# Side-chain swaps in an antibody Fv against a helix-turn-helix protein

The binder covered a mostly helical surface of a helix-turn-helix protein from Eubacteriales, where hydrophobic side chains lay among acidic and basic ones.

Target sequence: MDLDYKKIGVRVRTERKALNLSREKFAEIIDLSVNYVGQIERGEKRFSVDTICRISECLHSSLDYLIKGVDLPNTDKPASELSYLLDKCSKYETSLITDVVKVLIPRIKE

Starting Fv, heavy chain (HC) and light chain (LC): VH: QVQLVQSGAEVRKPGASVKVSCKASGDSFSSYAYSWVRQAPGQGLEWMGSIRPSDGYTAYAQKFQGRVTITADESTSTAYMELSSLRSEDTAIYYCARNSGHLHFFGSWGKGTLVTVSS VL: DIQMTQSPSTLSASIGDRVTITCRASEGILDFLAWYQQKPGKAPKLLIYKASILHSGAPSRFSGSGSGTDFTLTISSLQPDDFATYYCQQAFSKPFTFGGGTKLEIK

Predicted starting complex, target first:
Amino acid sequence: MDLDYKKIGVRVRTERKALNLSREKFAEIIDLSVNYVGQIERGEKRFSVDTICRISECLHSSLDYLIKGVDLPNTDKPASELSYLLDKCSKYETSLITDVVKVLIPRIKE
Amino acid sequence: QVQLVQSGAEVRKPGASVKVSCKASGDSFSSYAYSWVRQAPGQGLEWMGSIRPSDGYTAYAQKFQGRVTITADESTSTAYMELSSLRSEDTAIYYCARNSGHLHFFGSWGKGTLVTVSS
Amino acid sequence: DIQMTQSPSTLSASIGDRVTITCRASEGILDFLAWYQQKPGKAPKLLIYKASILHSGAPSRFSGSGSGTDFTLTISSLQPDDFATYYCQQAFSKPFTFGGGTKLEIK
């Protein structure tokens, strides 16, 4: 998979600025150096999955948005459509939907 | 899901050191960050520091900088906190906690280790 | 350090009451706030994180709100199991500080 680290970095910077977070404060929240944050935002760093997950949690931005730039359903794959719909949900709403699915699955498989 | 099993109570004299262990079970140890929070008798909670075992990153509260060392042993799934130059005001229950998600919210807690510092 | 001020320090309430506990940060922390419940002789339990997200396993009668400096924890209908001390904690700036606690007692 070929990632566009420059576009990822631009989206990270855009979302950070939207929260009015300095690079210094952002780095502190996610336990990274300011220099490393700068490198990520300029597309100069091949960050780990752990790193991008911390960024996603801090910025309230989905991984699909940060990595791919869009939160669009894949109409050829029902699991992708479900994921797209859940991305519009809060964590509470997602937890509720998950609880309902846990009740339904045993009944569907009868 | 995770159980955090802490070492037993300790009694120390002022000036000594203590090392408390926290063994994680039930989940992948290196996938999470671990924190140490203490509570003096009848008092509130005080964050001391954290470790991310996957890359060894540590952070310490300035108050404890130079006296606290937090380490992790991936082979035993165990985090450690060592506090040196003990004083009577260090008498407290020392909790380990696993961070919930990737930020500093403490989702799972050990039962605590009482450390008593008395002359 | 960011100081976290909880009020009230002690609260008396009856089973079935709606209870509100407040937490104020000395500076803006966005929504980087958690609420914990602690019973005597036990470790704290995470109830709410990121100001408003219910932690897995916490009862749905607990809810959190607020952002910036002012935050509230609400228990919609108080149950016997809810008599405990509650702490807020900010995760915005190191050191990660806790409030002084609110002891919730049976009336």

Nothing was measured in a lab: all structures and outcomes were computed. Numbering runs sequentially along each chain, without an antibody scheme. Binder residues carry HC or LC, and all others are the target's.

One side of the site comprised target Leu21, Lys25, Glu28, Ile29 and Asp31, and the other Asp50, Cys53, Arg54, Glu57, Cys58 and His60. Each mutant was built on and compared with the template, meaning the best design so far.

## HC p.Tyr57Phe/p.Gly101Val and LC p.Asp31Glu/p.Tyr49Pro

These swaps yielded a mutant predicted to grip the target far less firmly than the starting design. HC Tyr57 had rested against target Asp31, while the other positions made little or no contact. No reliable pose emerged. Proline in the LC framework may have distorted the fold, but no swap could be singled out.

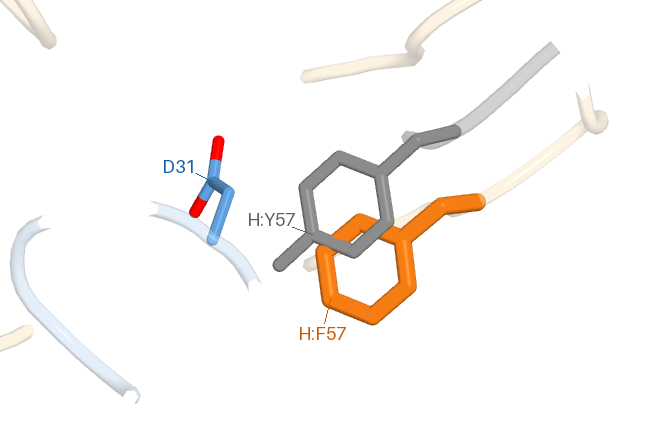
HC p.Tyr57Phe near target Asp31, with the old side chain gray, the new one orange and target residues blue. Each close-up shows one of several predicted models, with close polar atoms joined by dashes; the discussion ignores those that don't recur across predictions.

## HC p.His102Lys

Let's talk about this CDR-H3 swap: it helped predicted binding. Histidine had hydrogen-bonded to target Asp50 and packed against Cys53, Arg54 and Glu57. Lysine kept the packing, formed a salt bridge with Asp50 and added a backbone hydrogen bond to Arg54. A full positive charge on a long, flexible stem probably suited the carboxylate better. This became the template.

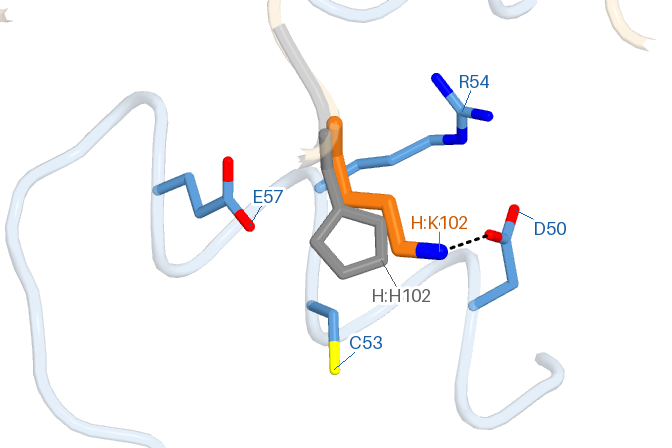
HC p.His102Lys with target Asp50, Cys53, Arg54 and Glu57.

## LC p.Lys50Arg

Model output for this CDR-L2 swap was improved binding. In the template, lysine only grazed target Glu57, Cys58 and His60. Arginine hydrogen-bonded to the backbone of Glu57 and Cys58, and both bonded to and packed against His60. LC Asp31 also gained a hydrogen bond to His60. The guanidinium group, with its several donors, seemed well matched to this helix end, and the swap was carried forward.

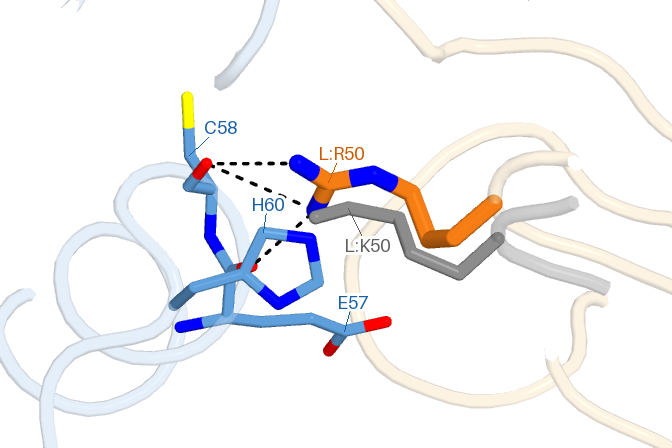
LC p.Lys50Arg with target Glu57, Cys58 and His60.

## HC p.Ser100Val

This mutant was predicted to grip about as firmly as the template. Serine and valine alike only brushed target Glu57, so the change in polarity had little to act on. The template stayed.

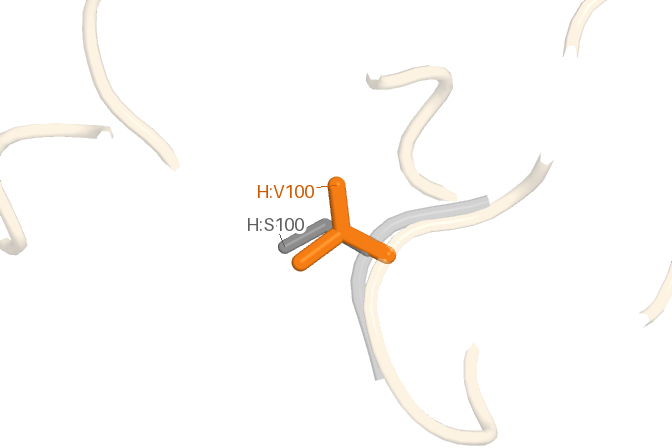
HC p.Ser100Val, with no target residue close enough to draw.

## HC p.Leu103Ala

Shortening this CDR-H3 residue hurt predicted binding badly. Leucine had packed against target Glu57 and Cys58, whereas alanine touched Ile29 instead. Nearby contacts shifted too: HC Arg52 traded its contact with Arg54 for a salt bridge to target Asp31, and HC Tyr57 lost its packing. A methyl group was probably too small to fill the space leucine left.

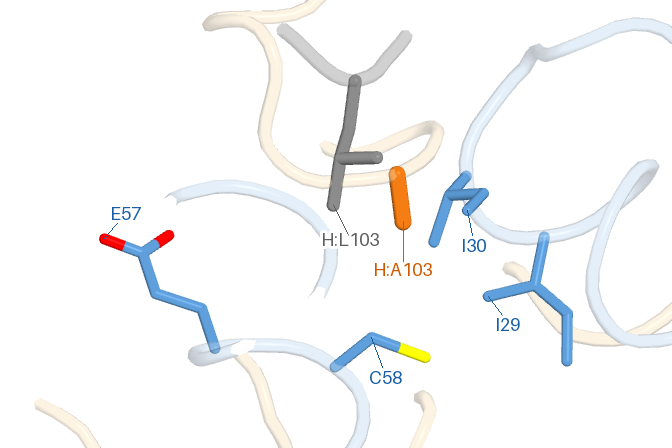
HC p.Leu103Ala with target Ile29, Ile30, Glu57 and Cys58.

## HC p.Arg52Gln/p.Lys102Arg/p.Leu103Phe and LC p.Asp31Ser

The model returned severely impaired binding, with no dependable pose. The replaced residues had contacted target Arg54 (HC Arg52), Asp50 (HC Lys102), Glu57 and Cys58 (HC Leu103), and His60 (LC Asp31). Bulkier neighbors in CDR-H3 may have crowded the helix, though their effects could not be separated from the rest.

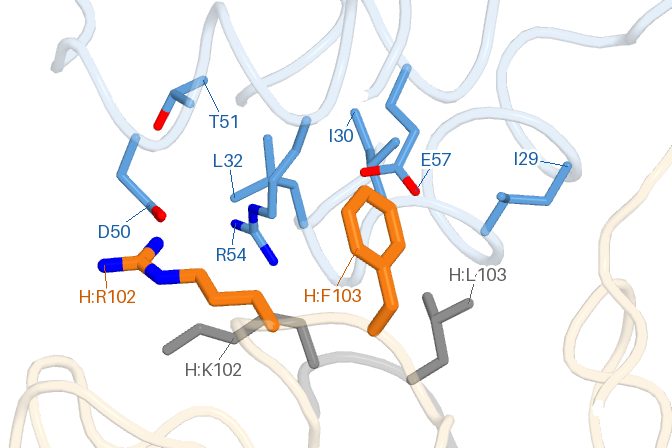
HC p.Lys102Arg/p.Leu103Phe with target Ile29, Ile30, Leu32, Asp50, Thr51, Arg54 and Glu57.

## HC p.Tyr57Pro

This CDR-H2 swap gave a binder expected to hold on about as well as the template. Tyrosine had packed against target Asp31, which proline hardly reached. HC Arg52 took over that packing and added a salt bridge, perhaps offsetting lost backbone hydrogen bonds to Arg54 and Glu28. The swap was not adopted at this point.

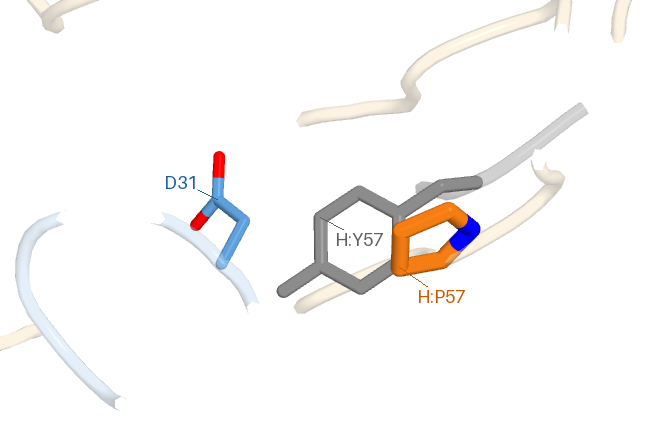
HC p.Tyr57Pro beside target Asp31.

## HC p.Arg52His

Histidine here left predicted binding about the same. Arginine had packed against target Arg54, placing like charges together. Histidine packed against and hydrogen-bonded to both target Asp31 and Arg54, and HC Asp55 gained a salt bridge to Arg54, while HC Lys102 lost its backbone bond there. The contacts looked more favorable and did not explain the tie. The template was retained.

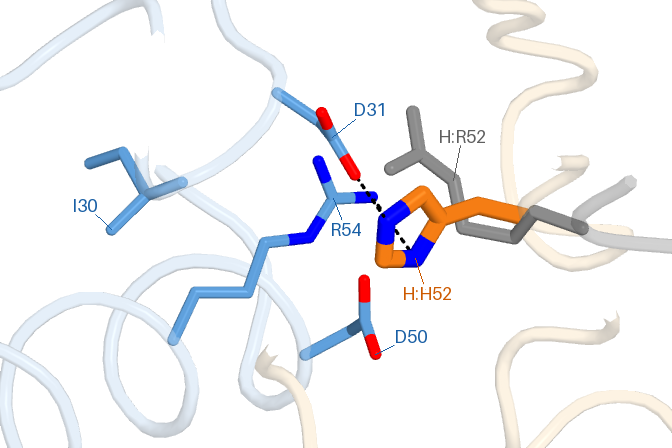
HC p.Arg52His with target Ile30, Asp31, Asp50 and Arg54.

## HC p.Leu103Ile and LC p.Ile53Arg/p.Phe92His/p.Ser93Tyr

Computed binding was greatly impaired, and the mutant found no convincing pose. HC Leu103 had covered target Glu57 and Cys58, and LC Phe92 had lain against Leu21, Lys25 and Ile29. LC Ser93 had hydrogen-bonded to Lys25 and Glu28, while LC Ile53 made no stable contact. Disturbing both hydrophobic contacts at once was a plausible cause, though not an isolated one.

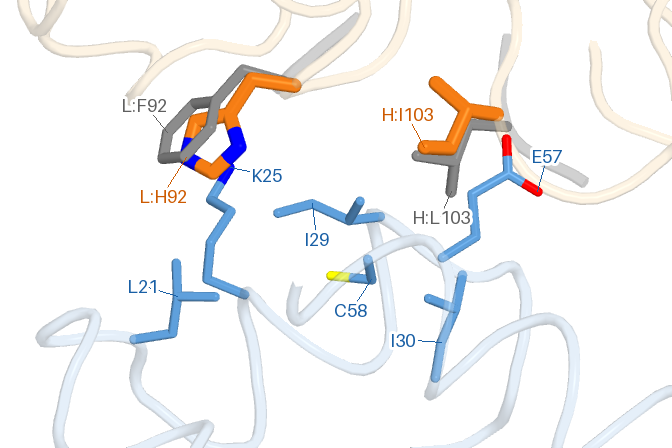
HC p.Leu103Ile and LC p.Phe92His, laid onto the earlier design's pose, with target Leu21, Lys25, Ile29, Ile30, Glu57 and Cys58.

## LC p.Arg50Tyr

This swap produced a binder predicted to grip less firmly than the template. Tyrosine kept the packing on target His60 and the hydrogen bond to the Glu57 backbone, but lost arginine's bonds to Cys58 and His60. New packing elsewhere, including HC Leu103 against Ile30, did not compensate. As with lysine earlier, the side chain apparently could not reproduce arginine's spread of donors.

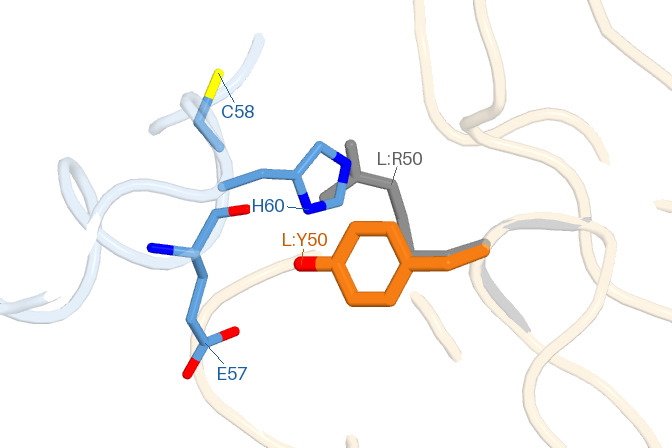
LC p.Arg50Tyr with target Glu57, Cys58 and His60, the old binder laid onto the new pose.

## HC p.Tyr57Pro/p.Ser100Val and LC p.His55Asp/p.Phe96Leu

Together, these swaps helped predicted binding, and the mutant became the template. None of the new side chains touched the target consistently, and tyrosine's packing on target Asp31 was gone. Instead, HC Arg52 packed against and formed a salt bridge with that aspartate, and HC Asp55 paired with Arg54, although HC Lys102 lost its backbone bond to Arg54.

The gain was therefore probably indirect, perhaps through loop positioning. Each HC swap had been neutral alone and neither LC swap was tested separately, so the credit belonged to the combination.

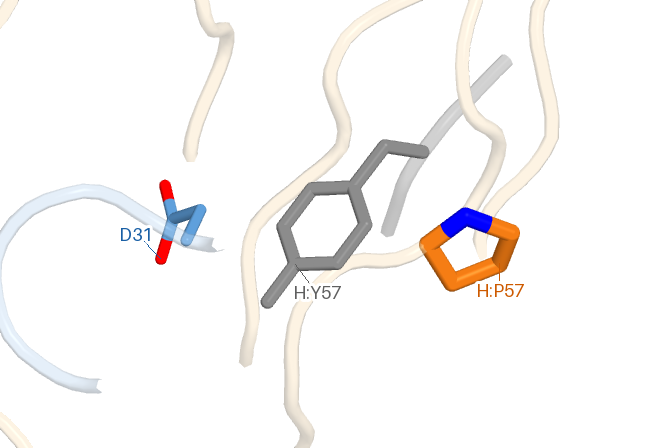
HC p.Tyr57Pro in the combined mutant, with target Asp31.

## HC p.Arg52Tyr and LC p.Leu30Trp/p.Asp31Ser/p.Phe32Trp

The prediction was far weaker binding, without a trustworthy pose. The swaps removed the HC Arg52 side chain that paired with target Asp31 and the LC Asp31 carboxylate that bonded to His60. They also put tryptophans where LC Leu30 had met Leu21 and LC Phe32 had met Ile29 and Cys58. Crowding, lost polar contacts or both could have been responsible.

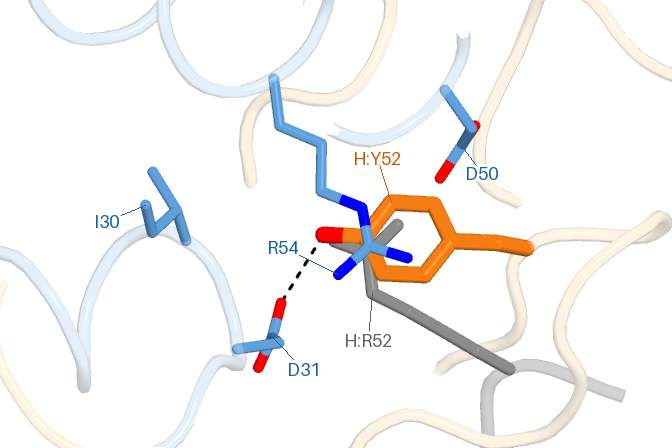
HC p.Arg52Tyr with target Ile30, Asp31, Asp50 and Arg54.

## HC p.Thr58Met

This mutant was modelled as gripping about as firmly as the template, which was kept. Both threonine and methionine packed against target Asp31. A longer hydrophobic side chain presumably had little to gain beside a carboxylate.

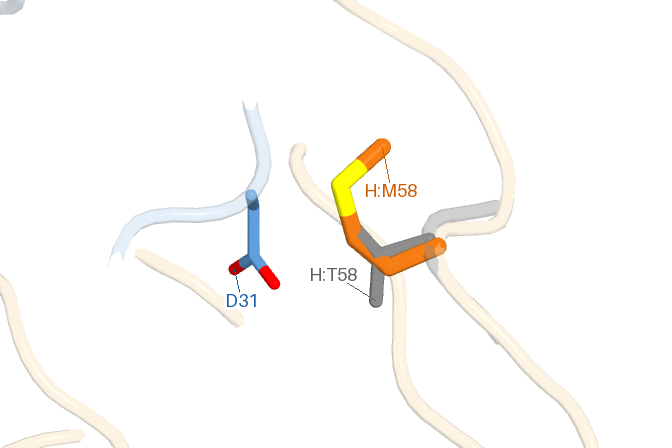
HC p.Thr58Met with target Asp31, the old binder laid onto the new pose.

## HC p.Leu103Asp

An acid at this position hurt predicted binding. Leucine's packing against target Glu57 and Cys58 disappeared, and aspartate brought a negative charge close to Glu57. Repulsion may have contributed, but uncharged alanine had also fared poorly, which pointed to lost hydrophobic packing as the shared problem.

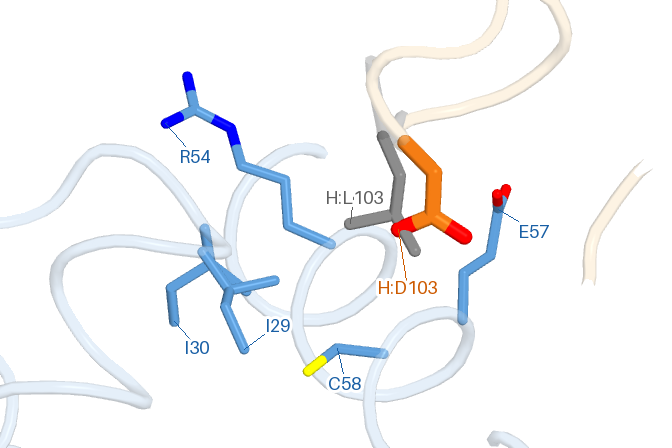
HC p.Leu103Asp with target Ile29, Ile30, Arg54, Glu57 and Cys58.

## HC p.Asp55Asn/p.Leu103Phe and LC p.Phe32Tyr/p.Arg50Lys

Model output was heavily impaired binding, with no credible pose. Each swap looked conservative, yet each altered a contact. HC Asp55 lost the charge that paired with target Arg54, HC Leu103 and LC Phe32 both grew beside Cys58, and LC Arg50 reverted to lysine. Only that reversion had separate evidence against it.

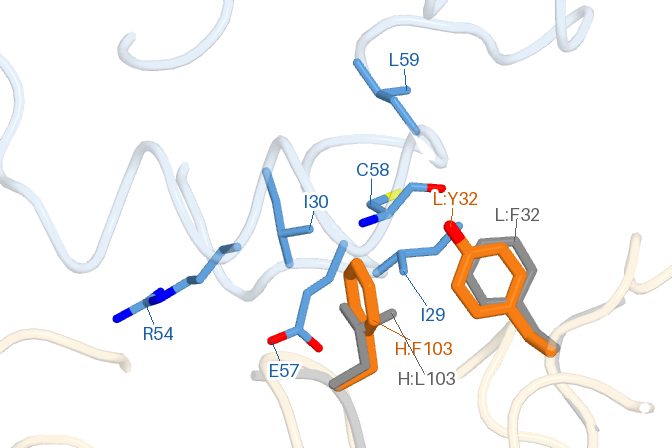
HC p.Leu103Phe and LC p.Phe32Tyr, laid onto the earlier design's pose, with target Ile29, Ile30, Arg54, Glu57, Cys58 and Leu59.

## LC p.Ser93Asp

This CDR-L3 swap yielded a predicted grip much like the template's. Serine's hydrogen bond to target Lys25 became a salt bridge, but the new carboxylate also sat near Glu28. Attraction and repulsion may have cancelled, and serine stayed.

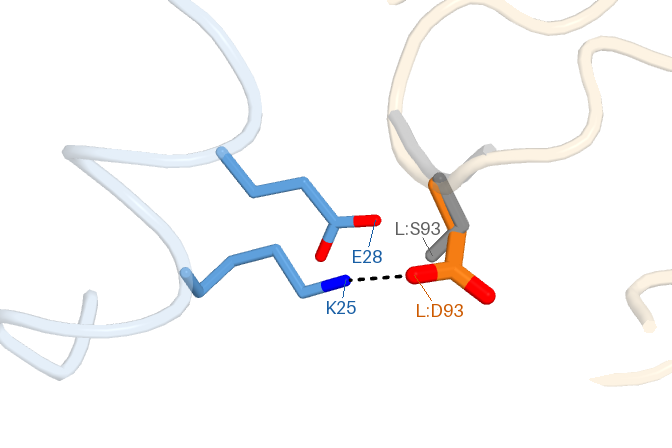
LC p.Ser93Asp with target Lys25 and Glu28.

## HC p.Arg52His/p.Thr58Tyr and LC p.Asp31His/p.Phe92Tyr

This set hurt predicted binding greatly. HC His52 replaced the salt bridge to target Asp31 with hydrogen bonds to Asp31 and Arg54, and HC Tyr58 packed against that aspartate as threonine had. LC His31 lost the bond to His60. LC Tyr92 still touched Lys25 and Ile29, but gave up Leu21 and a backbone bond to Lys25. The LC losses were plausible causes, though neither was tested alone.

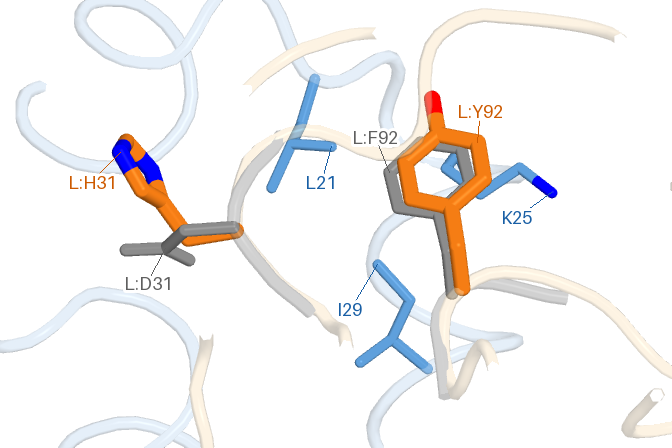
LC p.Phe92Tyr/p.Asp31His with target Leu21, Lys25 and Ile29, the old binder laid onto the new pose.

## The overall best design

The best design carried HC p.Tyr57Pro/p.Ser100Val/p.His102Lys and LC p.Lys50Arg/p.His55Asp/p.Phe96Leu. It was predicted to bind far better than the starting Fv, with a confidently modelled interface.

Final sequence: VH: QVQLVQSGAEVRKPGASVKVSCKASGDSFSSYAYSWVRQAPGQGLEWMGSIRPSDGPTAYAQKFQGRVTITADESTSTAYMELSSLRSEDTAIYYCARNVGKLHFFGSWGKGTLVTVSS VL: DIQMTQSPSTLSASIGDRVTITCRASEGILDFLAWYQQKPGKAPKLLIYRASILDSGAPSRFSGSGSGTDFTLTISSLQPDDFATYYCQQAFSKPLTFGGGTKLEIK

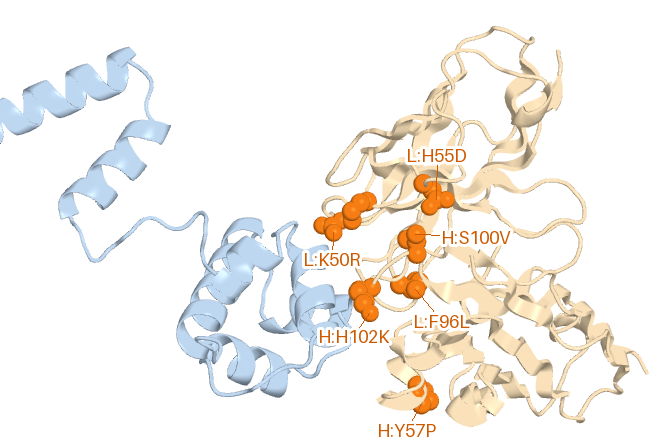
The whole final complex, with the target pale blue, the binder pale orange and side chains differing from the start as orange spheres.

## What this target wants from a binder

The predictions favored lysine at HC 102 to pair with target Asp50, leucine at HC 103 against Glu57 and Cys58, and arginine at LC 50 to bond with His60 and the nearby backbone. Single swaps supported each choice.

The other contacts were less directly tested. Hydrophobic LC Leu30, Phe32 and Phe92 covered target Leu21, Ile29 and Cys58. Polar HC Arg52, HC His104 and LC Lys94 surrounded target Asp31, while HC Asp55 paired with Arg54 and LC Asp31 bonded to His60. HC 52, 57, 58 and 100 and LC 93 each tolerated a substitution with little predicted change.

The predictions argued against a tiny or acidic side chain at HC 103, and against lysine or tyrosine at LC 50. They also disfavored changing several contact residues at once, since the one combination that improved mainly altered positions with little direct contact.